# A nanobody against the phosphohistidine phosphatase SixA

The target, SixA from Actinomycetaceae (possibly a single domain of it): MSQCTLILVRHSDPEYFALSDHSRPLTDLGLRRAHELGIKLQAEVGDIELGVSSTAVRAWQTFDEIAKNLPMRTTYKDRSIYDAGAESLIETINSLPGESALIVGHQPTIGHVGYLIGDDSAKADLGTGVGKATALIIQSEGSFADFRPGANLPVRIVTVPRML

The starting binder, a nanobody: QVQLQESGGGLVQAGGSLRLSCTTSGRINRRYTISWFRQAPGEEREFVGAIILIVNRTDYADSVKGRFTISRDNAKNTFYLQMNSLKTEDTAVYYCAALLNGLMTEAEEYLYWGQGTQVTVSS

Predicted complex (target, then binder):
């Protein structure tokens, strides 16, 4: 029985200062939390076929740190994720090939997508949002087309405490 | 190395349609994104849309969403930009470009460019 695995990640802790929002990098703590998140994710899901990140520096840096400990066969950056709302991110997810993918993006969109796809327990957990350096692991017995509003899928939440 | 050549430009009345082609040579594989840009006189090159071959997904600038469609001919190394409901502000030289491993919307990120094809939309 094959399983389709989606991992939605909110980027780790960014610096306060930058010349633009897009260029804001991770703090040293943010880099360490992203690195630890990768270790936790590898333990939870093993290898990933497809990894994609928003082009924002904080997202790409989070992605790079995760990738050090979570093998991903194919990776790319996608500027459209930087600006995505929940509907457009769901459309992106539904078009993905294969059986496993990790996406690094931003709040509120990551949390909203998890809320729309998640079951009642997930909706309760996600109603207050998704923290930085946090991953939502969502699995279906079908394909990426299954990750849509009302799917009522369990959501497993993996996060890294700020106290490393 | 990738070589790109656009064709299909011309003069069209507002409200009309036109299809541009981007023919590629060299080794285009699924790691490439094929993007369309346009440039009006005195302006910078502006992102129009792209097809991300890794995931076979299209993306469009807000100004053209719903009017423009990118497609690929699976039997040929050809990508199309179908432009419908054309407006005078769509008048520009249209370029196709290629990028490895992702989608960027800034022209300076792209190293492989076609020569451009003129599209003129008359009122």
């Amino acid at each position: 029985m094959s399983q389709c695995t989606l991992i939605l990640v909110r980027h780790s802790d960014p610096e306060y200062f930058a010349l633009s929002d897009h260029s804001r990098p991770l703090t040293d703590l943010g880099l360490r939390r992203a690195h630890e998140l990768g270790i936790k994710l590898q333990a939870e899901v093993g290898d990933i076929e497809l990894g994609v990140s928003s082009t924002a520096v904080r997202a790409w840096q989070t992605f790079d740190e995760i990738a050090k400990n979570l093998p991903m066969r194919t990776t790319y950056k996608d500027r459209s994720i930087y600006d995505a709302g929940a509907e457009s991110l769901i459309e992106t997810i539904n078009s993905l090939p294969g059986e496993s993918a990790l996406i690094v993006g931003h709040q509120p969109t990551i949390g909203h997508v998890g809320y729309l796809i998640g079951d009642d327990s997930a909706k309760a957990d996600l109603g207050t949002g998704v923290g930085k350096a946090t991953a939502l692991i969502i699995q279906s017995e079908g394909s990426f087309a299954d990750f849509r509003p009302g799917a009522n899928l369990p959501v497993r939440i993996v996060t890294v405490p700020r106290m490393l | 190395q990738v070589q790109l050549q656009e064709s299909g430009g011309g003069l069209v009345q507002a409200g009309g349609s036109l299809r541009l082609s981007c023919t590629t040579s060299g080794r285009i594989n699924r790691r490439y994104t094929i993007s369309w840009f346009r440039q009006a006189p005195g302006e910078e090159r502006e992102f129009v849309g792209a097809i991300i071959l890794i995931v076979n997904r299209t993306d469009y600038a807000d100004s053209v969403k719903g009017r423009f469609t990118i497609s690929r001919d699976n039997a040929k190394n050809t990508f199309y930009l179908q432009m419908n409901s054309l407006k005078t502000e769509d008048t520009a030289v249209y370029y196709c470009a290629a990028l490895l491993n992702g989608l960027m919307t800034e022209a300076e990120e792209y190293l492989y460019w076609g020569q451009g094809t003129q599209v003129t939309v008359s009122s």

The site centres on the target's strand from Thr74 to Asp78 and the helical Arg79 and Ser80, flanked by Leu50, Thr55, Thr92 and Ser95 to Pro97. At the start, the binder's CDR2 meets target Tyr76 and Asp78, while CDR3 engages target Lys77 and Arg79. Numbering is sequential along each chain and follows no antibody scheme.

Every structure and binding effect here is computed, not measured. Mutations are always in the binder, and each variant is built on and compared with the incumbent, the best design so far.

## Around the target's Asp78 and Ser80

Binder Asp59 only grazes target Ser80. Does Asp59Glu improve predicted binding, or is it a liability?

It improves predicted binding and becomes the incumbent. Glu59 rests against target Ser80, probably thanks to its extra methylene. Binder Arg57 trades its hydrogen bond to that serine for contact with target Ser95.

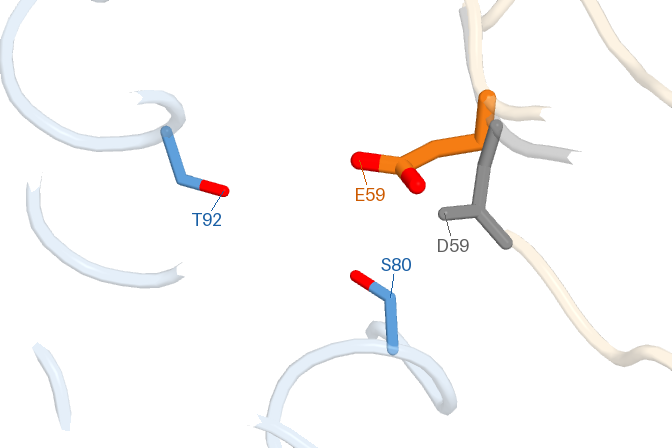
Asp59Glu near target Ser80 and Thr92, with the old side chain gray, the new one orange and target residues blue. In every panel, a dashed line is a polar contact in that particular model; the text follows the consensus of the predictions, so the two can differ.

Binder Arg57 forms a salt bridge with target Asp78 and lies against Thr92 and Ser95, while binder Asn101 shares a backbone hydrogen bond with target Lys77. Is the Arg57Tyr, Asn101Leu variant worth pursuing?

No, it is predicted to bind far worse, and no reliable pose emerges. Tyrosine cannot form the salt bridge, a plausible cause, though either mutation could contribute.

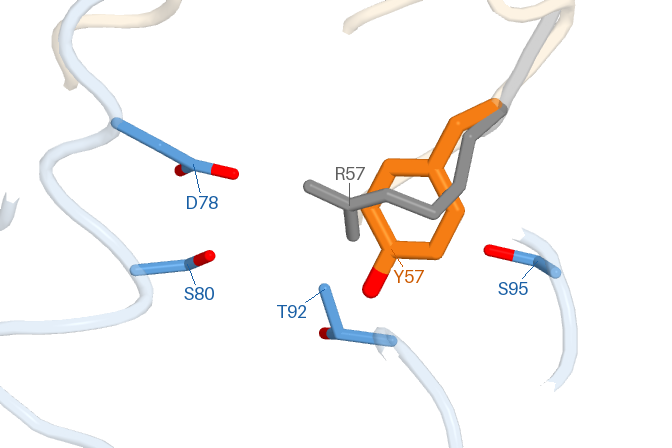
Arg57Tyr overlaid on the earlier pose, with target Asp78, Ser80, Thr92 and Ser95.

Arg57Gly with Asn101Thr alters the same partners of target Asp78 and Lys77. Is this variant worth synthesizing for tighter binding?

No, computed binding is much weaker, with no trustworthy placement on the target. Glycine removes the charged side chain and may loosen the loop, while the effect of threonine cannot be separated out.

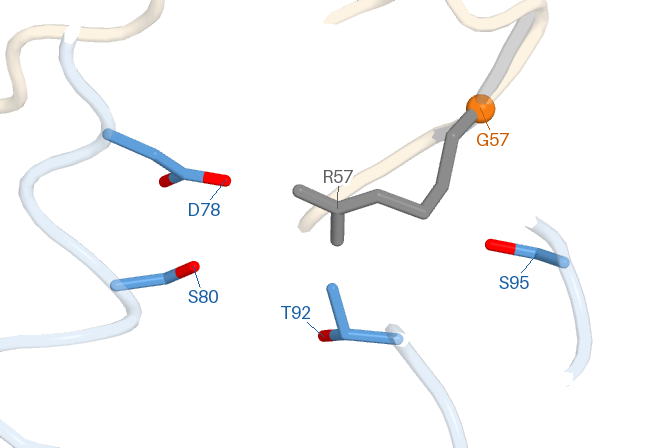
Arg57Gly on the earlier pose, beside target Asp78, Ser80, Thr92 and Ser95.

Do Arg57Asn and Asn101Tyr, again at the salt bridge and the backbone bond, damage the interface?

Yes, predicted binding suffers greatly, and the pose is uncertain. Asparagine at 57 is polar but short and neutral, so it probably cannot stand in for arginine. The bulky tyrosine may add trouble of its own.

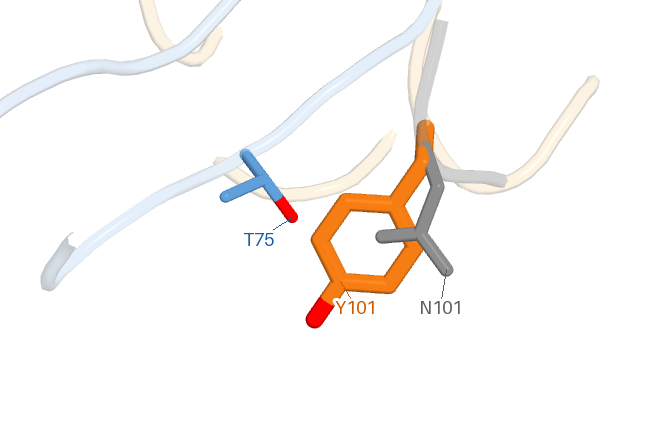
Asn101Tyr superimposed on the earlier pose, near target Thr75.

## Along the target's Lys77 to Ser80

Binder Met104 sits against target Thr55. Is Met104Asp a help or a liability?

It is a predicted liability. Asp104 leaves target Thr55 to contact Arg79 and form a salt bridge with it. Binder Glu106 now touches that arginine but loses its own bridge, binder Thr105 stops packing there, and binder Arg57 loses target Thr92. The new ion pair seems to displace an existing one at a cost in packing.

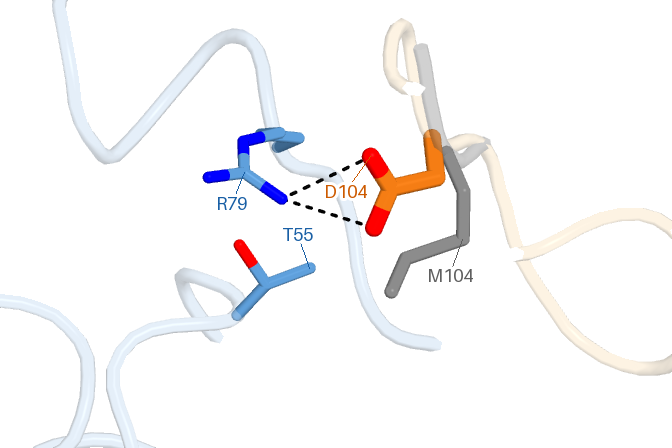
Met104Asp with target Thr55 and Arg79.

Binder Arg57 pairs with target Asp78, and binder Glu59 leans on target Ser80. Does Arg57Gly with Glu59Asp merit pursuing?

No, modelled binding is far worse, without a dependable pose. Since Asp59 is the original residue, this variant is simply the starting design plus Arg57Gly, which points to the missing arginine as the cause.

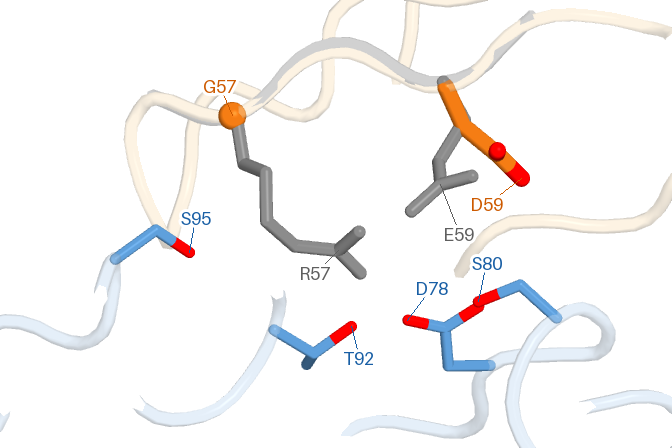
Arg57Gly and Glu59Asp on the earlier pose, with target Asp78, Ser80, Thr92 and Ser95.

The backbone of binder Leu103 hydrogen-bonds to the backbone of target Lys77 and Arg79. Is Leu103Trp worth making if the goal is tighter binding?

No, it is expected to bind worse. Trp103 keeps the backbone bonds, hydrogen-bonds to target Asp78 and covers Asp78, Arg79 and Ser80, while binder Ile54 gains target Thr74. However, binder Val55 loses target Leu50, and binder Arg57 loses target Thr92 and Ser95. The large indole may win its local contacts by shifting CDR2.

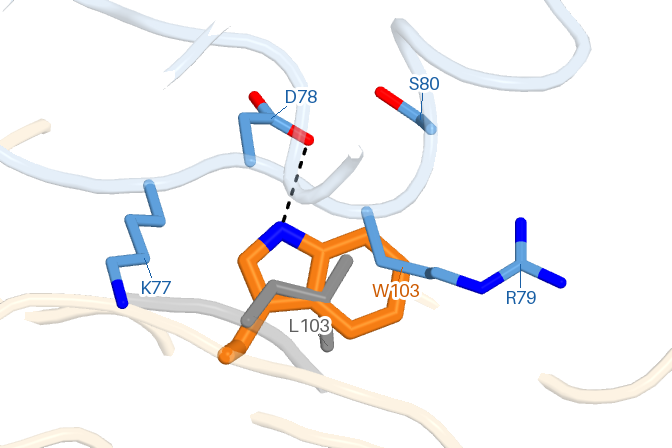
Leu103Trp beside target Lys77, Asp78, Arg79 and Ser80.

## The target's Tyr76 and its surroundings

Binder Val55 nestles among target Leu50, Tyr76 and Pro97, and binder Arg57 bridges to target Asp78. Does Val55Ile with Arg57Gln harm the interface?

Yes, computed binding falls sharply, and the binder cannot be placed reliably. Glutamine offers hydrogen bonds but no charge, a likely problem that obscures whether isoleucine fits.

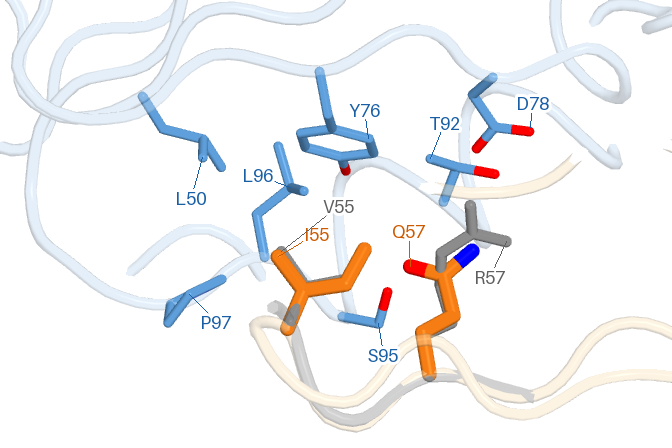
Val55Ile and Arg57Gln on the earlier pose, with target residues including Leu50, Tyr76, Asp78 and Pro97.

Binder Ile54 touches target Tyr76, and binder Thr105 touches target Arg79. Do Ile54Val and Thr105Val improve binding, or are they a liability?

Together they are a liability in the prediction. Val54 contacts target Thr74 and Tyr76, and Val105 still meets target Arg79. Binder Arg57 regains its hydrogen bond to target Ser80 but loses Ser95. These contacts do not explain the decline.

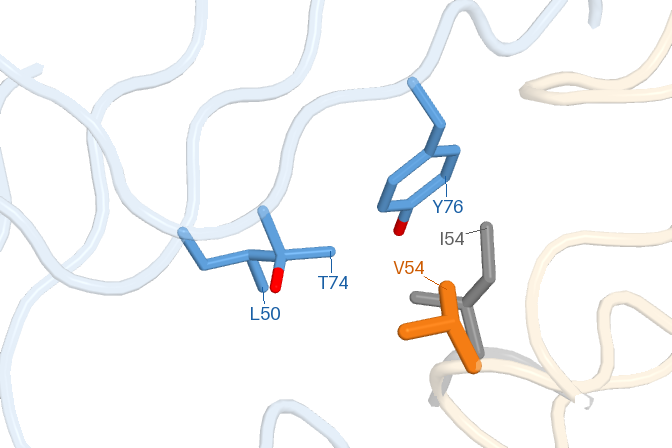
Ile54Val with target Leu50, Thr74 and Tyr76.

Binder Ile54 rests on target Tyr76, while binder Leu103 pairs with the target's backbone. Is the Ile54Thr, Leu103Lys variant worth following up?

No, its predicted binding is far poorer, and its pose is unresolved. Both mutations replace hydrophobic side chains with polar ones, and lysine brings positive charge near target Arg79. Either could be responsible.

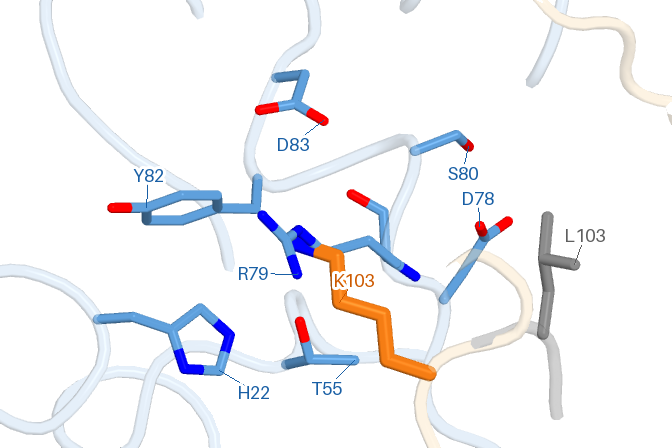
Leu103Lys on the earlier pose, with target residues including Thr55, Asp78, Arg79 and Ser80.

Binder Arg30, in CDR1, makes only glancing contact with target Thr74. Is Arg30Asp worth synthesizing for higher affinity?

No, it is predicted to bind worse. Asp30 has no lasting contact with the target. So faint a lost contact explains little, though the charge reversal might act at longer range or alter the loop.

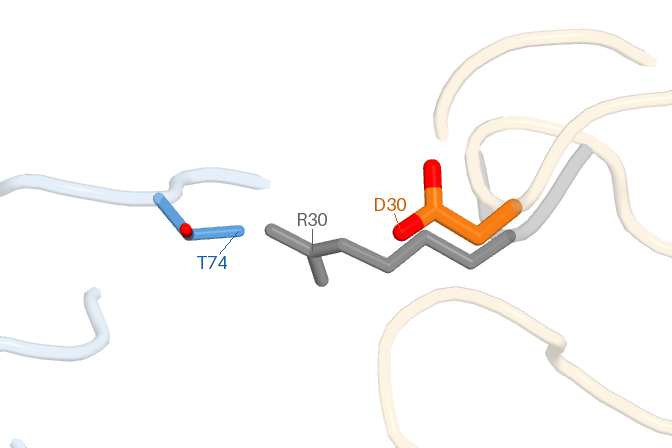
Arg30Asp near target Thr74.

Binder Arg57 pairs with target Asp78, and binder Thr105 lies against target Arg79. Would Arg57Glu with Thr105Ile damage the interface?

Yes, modelled binding suffers severely, and no credible pose is found. Glutamate would face target Asp78 with a like charge, probably turning attraction into repulsion. Isoleucine's share is unknown.

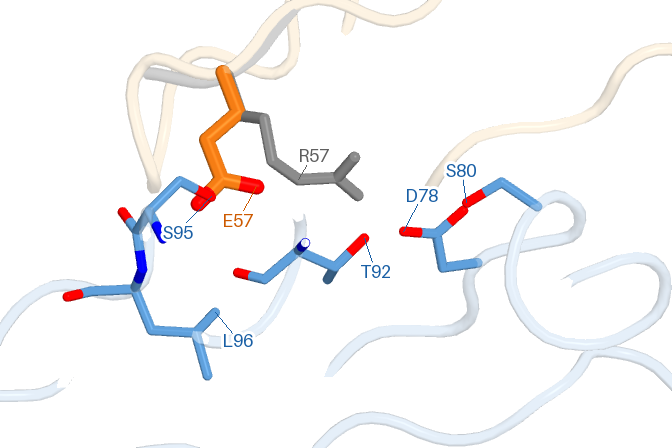
Arg57Glu overlaid on the earlier pose, with target Asp78, Ser80, Thr92, Ser95 and Leu96.

Val55Tyr changes the residue among target Leu50, Tyr76 and Pro97, and Arg57Asn changes the partner of target Asp78. Is the pair an improvement or a liability?

It is a large predicted liability, leaving the pose in doubt. Tyrosine may crowd the valine's niche, but every variant lacking Arg57 fares similarly, so the lost salt bridge could suffice.

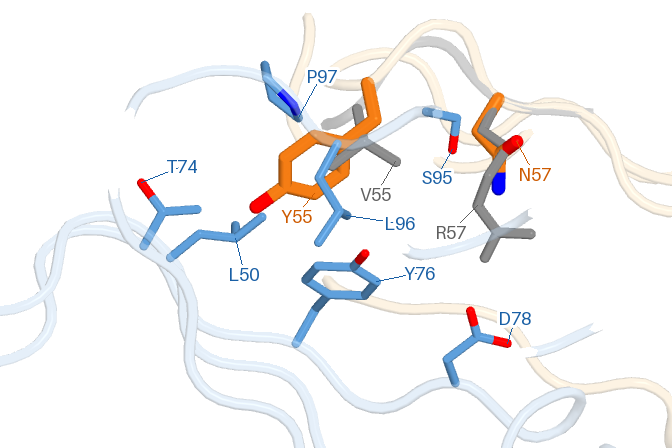
Val55Tyr and Arg57Asn on the earlier pose, with target residues including Leu50, Tyr76, Asp78 and Pro97.

## The target's Arg79 and the interface rim

Binder Leu103 makes backbone bonds to target Lys77 and Arg79, and binder Met104 touches target Thr55. Is the Leu103Phe, Met104Asp variant worth pursuing?

Yes, it is predicted to bind better, and both mutations join the incumbent. Phe103 keeps the backbone bonds, and Asp104 lies against target Arg79 in a salt bridge. Binder Arg57 exchanges target Thr92 and Ser95 for a hydrogen bond to Ser80, and binder Val55 loses target Leu50.

Because Met104Asp alone is unfavorable, phenylalanine makes the difference in this pairing. One possible reason is that binder Glu106 now keeps its bridge to target Arg79, so Asp104 adds to it.

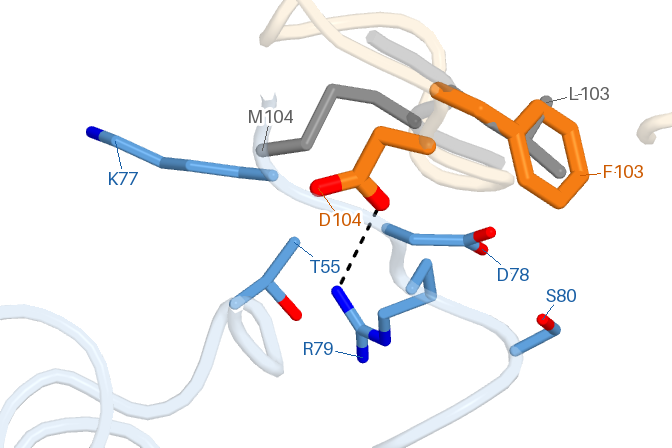
Leu103Phe and Met104Asp with target Thr55, Lys77, Asp78, Arg79 and Ser80.

Binder Ile54 now contacts target Thr74 and Tyr76, and binder Phe103 holds the backbone pairing. Is Ile54Trp with Phe103Lys worth making for tighter binding?

No, expected binding is far weaker, with no convincing pose. Tryptophan may be too large, or lysine may be unwelcome near target Lys77 and Arg79. Both Lys103 variants also change position 54, so the cause stays open.

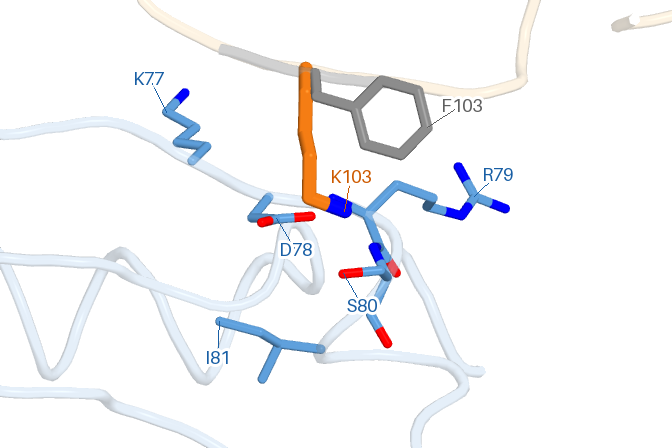
Phe103Lys on the earlier pose, beside target Lys77 through Ile81.

Binder Ile52 brushes target Tyr76 and Asp78, while binder Ala107 has no persistent target contact. Do Ile52Leu and Ala107Pro hurt the interface?

No, predicted binding benefits, and this variant becomes the incumbent. Leu52 and Pro107 are as peripheral as their predecessors, but binder Phe103 now presses against target Arg79. Proline may stiffen CDR3, or leucine may adjust nearby packing; neither is tested alone.

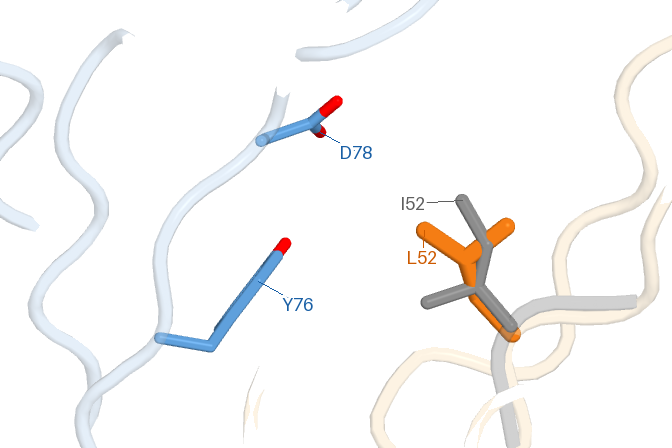
Ile52Leu near target Tyr76 and Asp78.

Binder Leu52 skims target Tyr76 and Asp78, and binder Phe103 rests on target Arg79. Do the reversions Leu52Ile and Phe103Leu help binding or hinder it?

They greatly hinder computed binding. Ile52 meets target Tyr76, and Leu103 keeps the backbone bonds but packs against target Asp78 instead of Arg79. Binder Val55 regains target Leu50, binder Ile54 loses target Thr74, and binder Arg57 loses its bond to target Ser80. The mutations are not separated, but the result fits the idea that Asp104 needs Phe103 beside it.

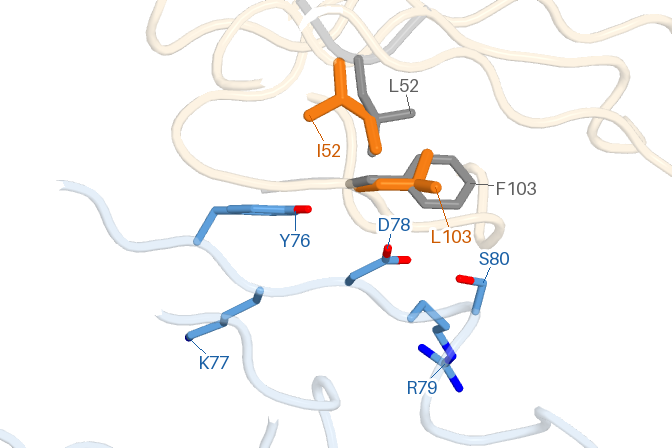
Phe103Leu and Leu52Ile with target Tyr76 through Ser80.

Binder Glu59 now scarcely reaches target Ser80, and binder Leu111 makes no stable target contact. Is Glu59Asp with Leu111Glu worth taking forward?

Yes, it binds better in the prediction and becomes the incumbent. Asp59 still only grazes target Ser80, and Glu111 finds no steady partner on the target, so the contacts leave the gain unexplained. Glutamate at 59 appears dispensable in this setting.

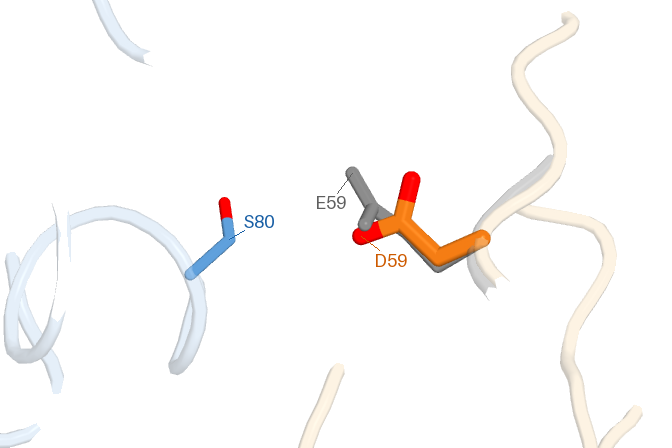
Glu59Asp beside target Ser80.

## The whole interface

The best design carries Ile52Leu, Leu103Phe, Met104Asp, Ala107Pro and Leu111Glu, with position 59 back to aspartate. It is predicted to bind far better than the start, and its interface is modelled with confidence.

Its sequence: QVQLQESGGGLVQAGGSLRLSCTTSGRINRRYTISWFRQAPGEEREFVGAILLIVNRTDYADSVKGRFTISRDNAKNTFYLQMNSLKTEDTAVYYCAALLNGFDTEPEEYEYWGQGTQVTVSS

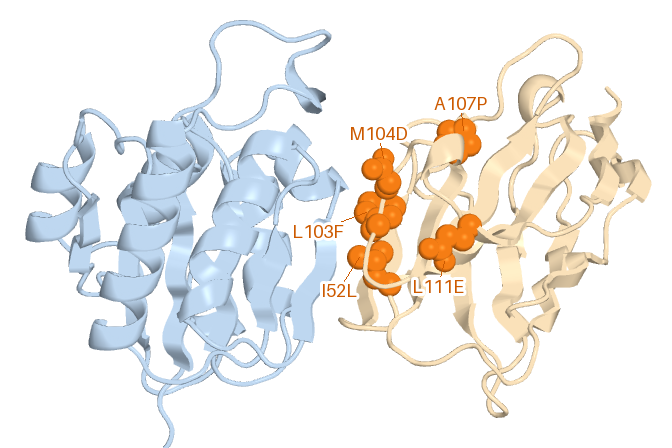
The final complex, with the target pale blue, the binder pale orange and side chains that differ from the start as orange spheres.

In CDR2, the predictions favor arginine at 57, which forms a salt bridge with target Asp78 and a hydrogen bond with Ser80. They also favor keeping medium-sized hydrophobic side chains around target Tyr76, with binder Ile54 reaching target Thr74 and binder Val55 reaching target Pro97.

In CDR3, they favor backbone pairing from binder Asn101 and Phe103 to the target's Lys77 to Arg79 segment. Target Arg79 is best served by phenylalanine at 103 together with the acidic Asp104 and Glu106. Binder Leu52, Pro107 and Glu111 belong to favorable combinations, though their individual worth is unknown.

The predictions argue against replacing Arg57, putting tryptophan at 103 or aspartate at 30, and installing Asp104 beside Leu103. Lysine at 103 and substitutions at 54, 55, 101 and 105 appear only in unfavorable pairs, so the warning against each is less certain.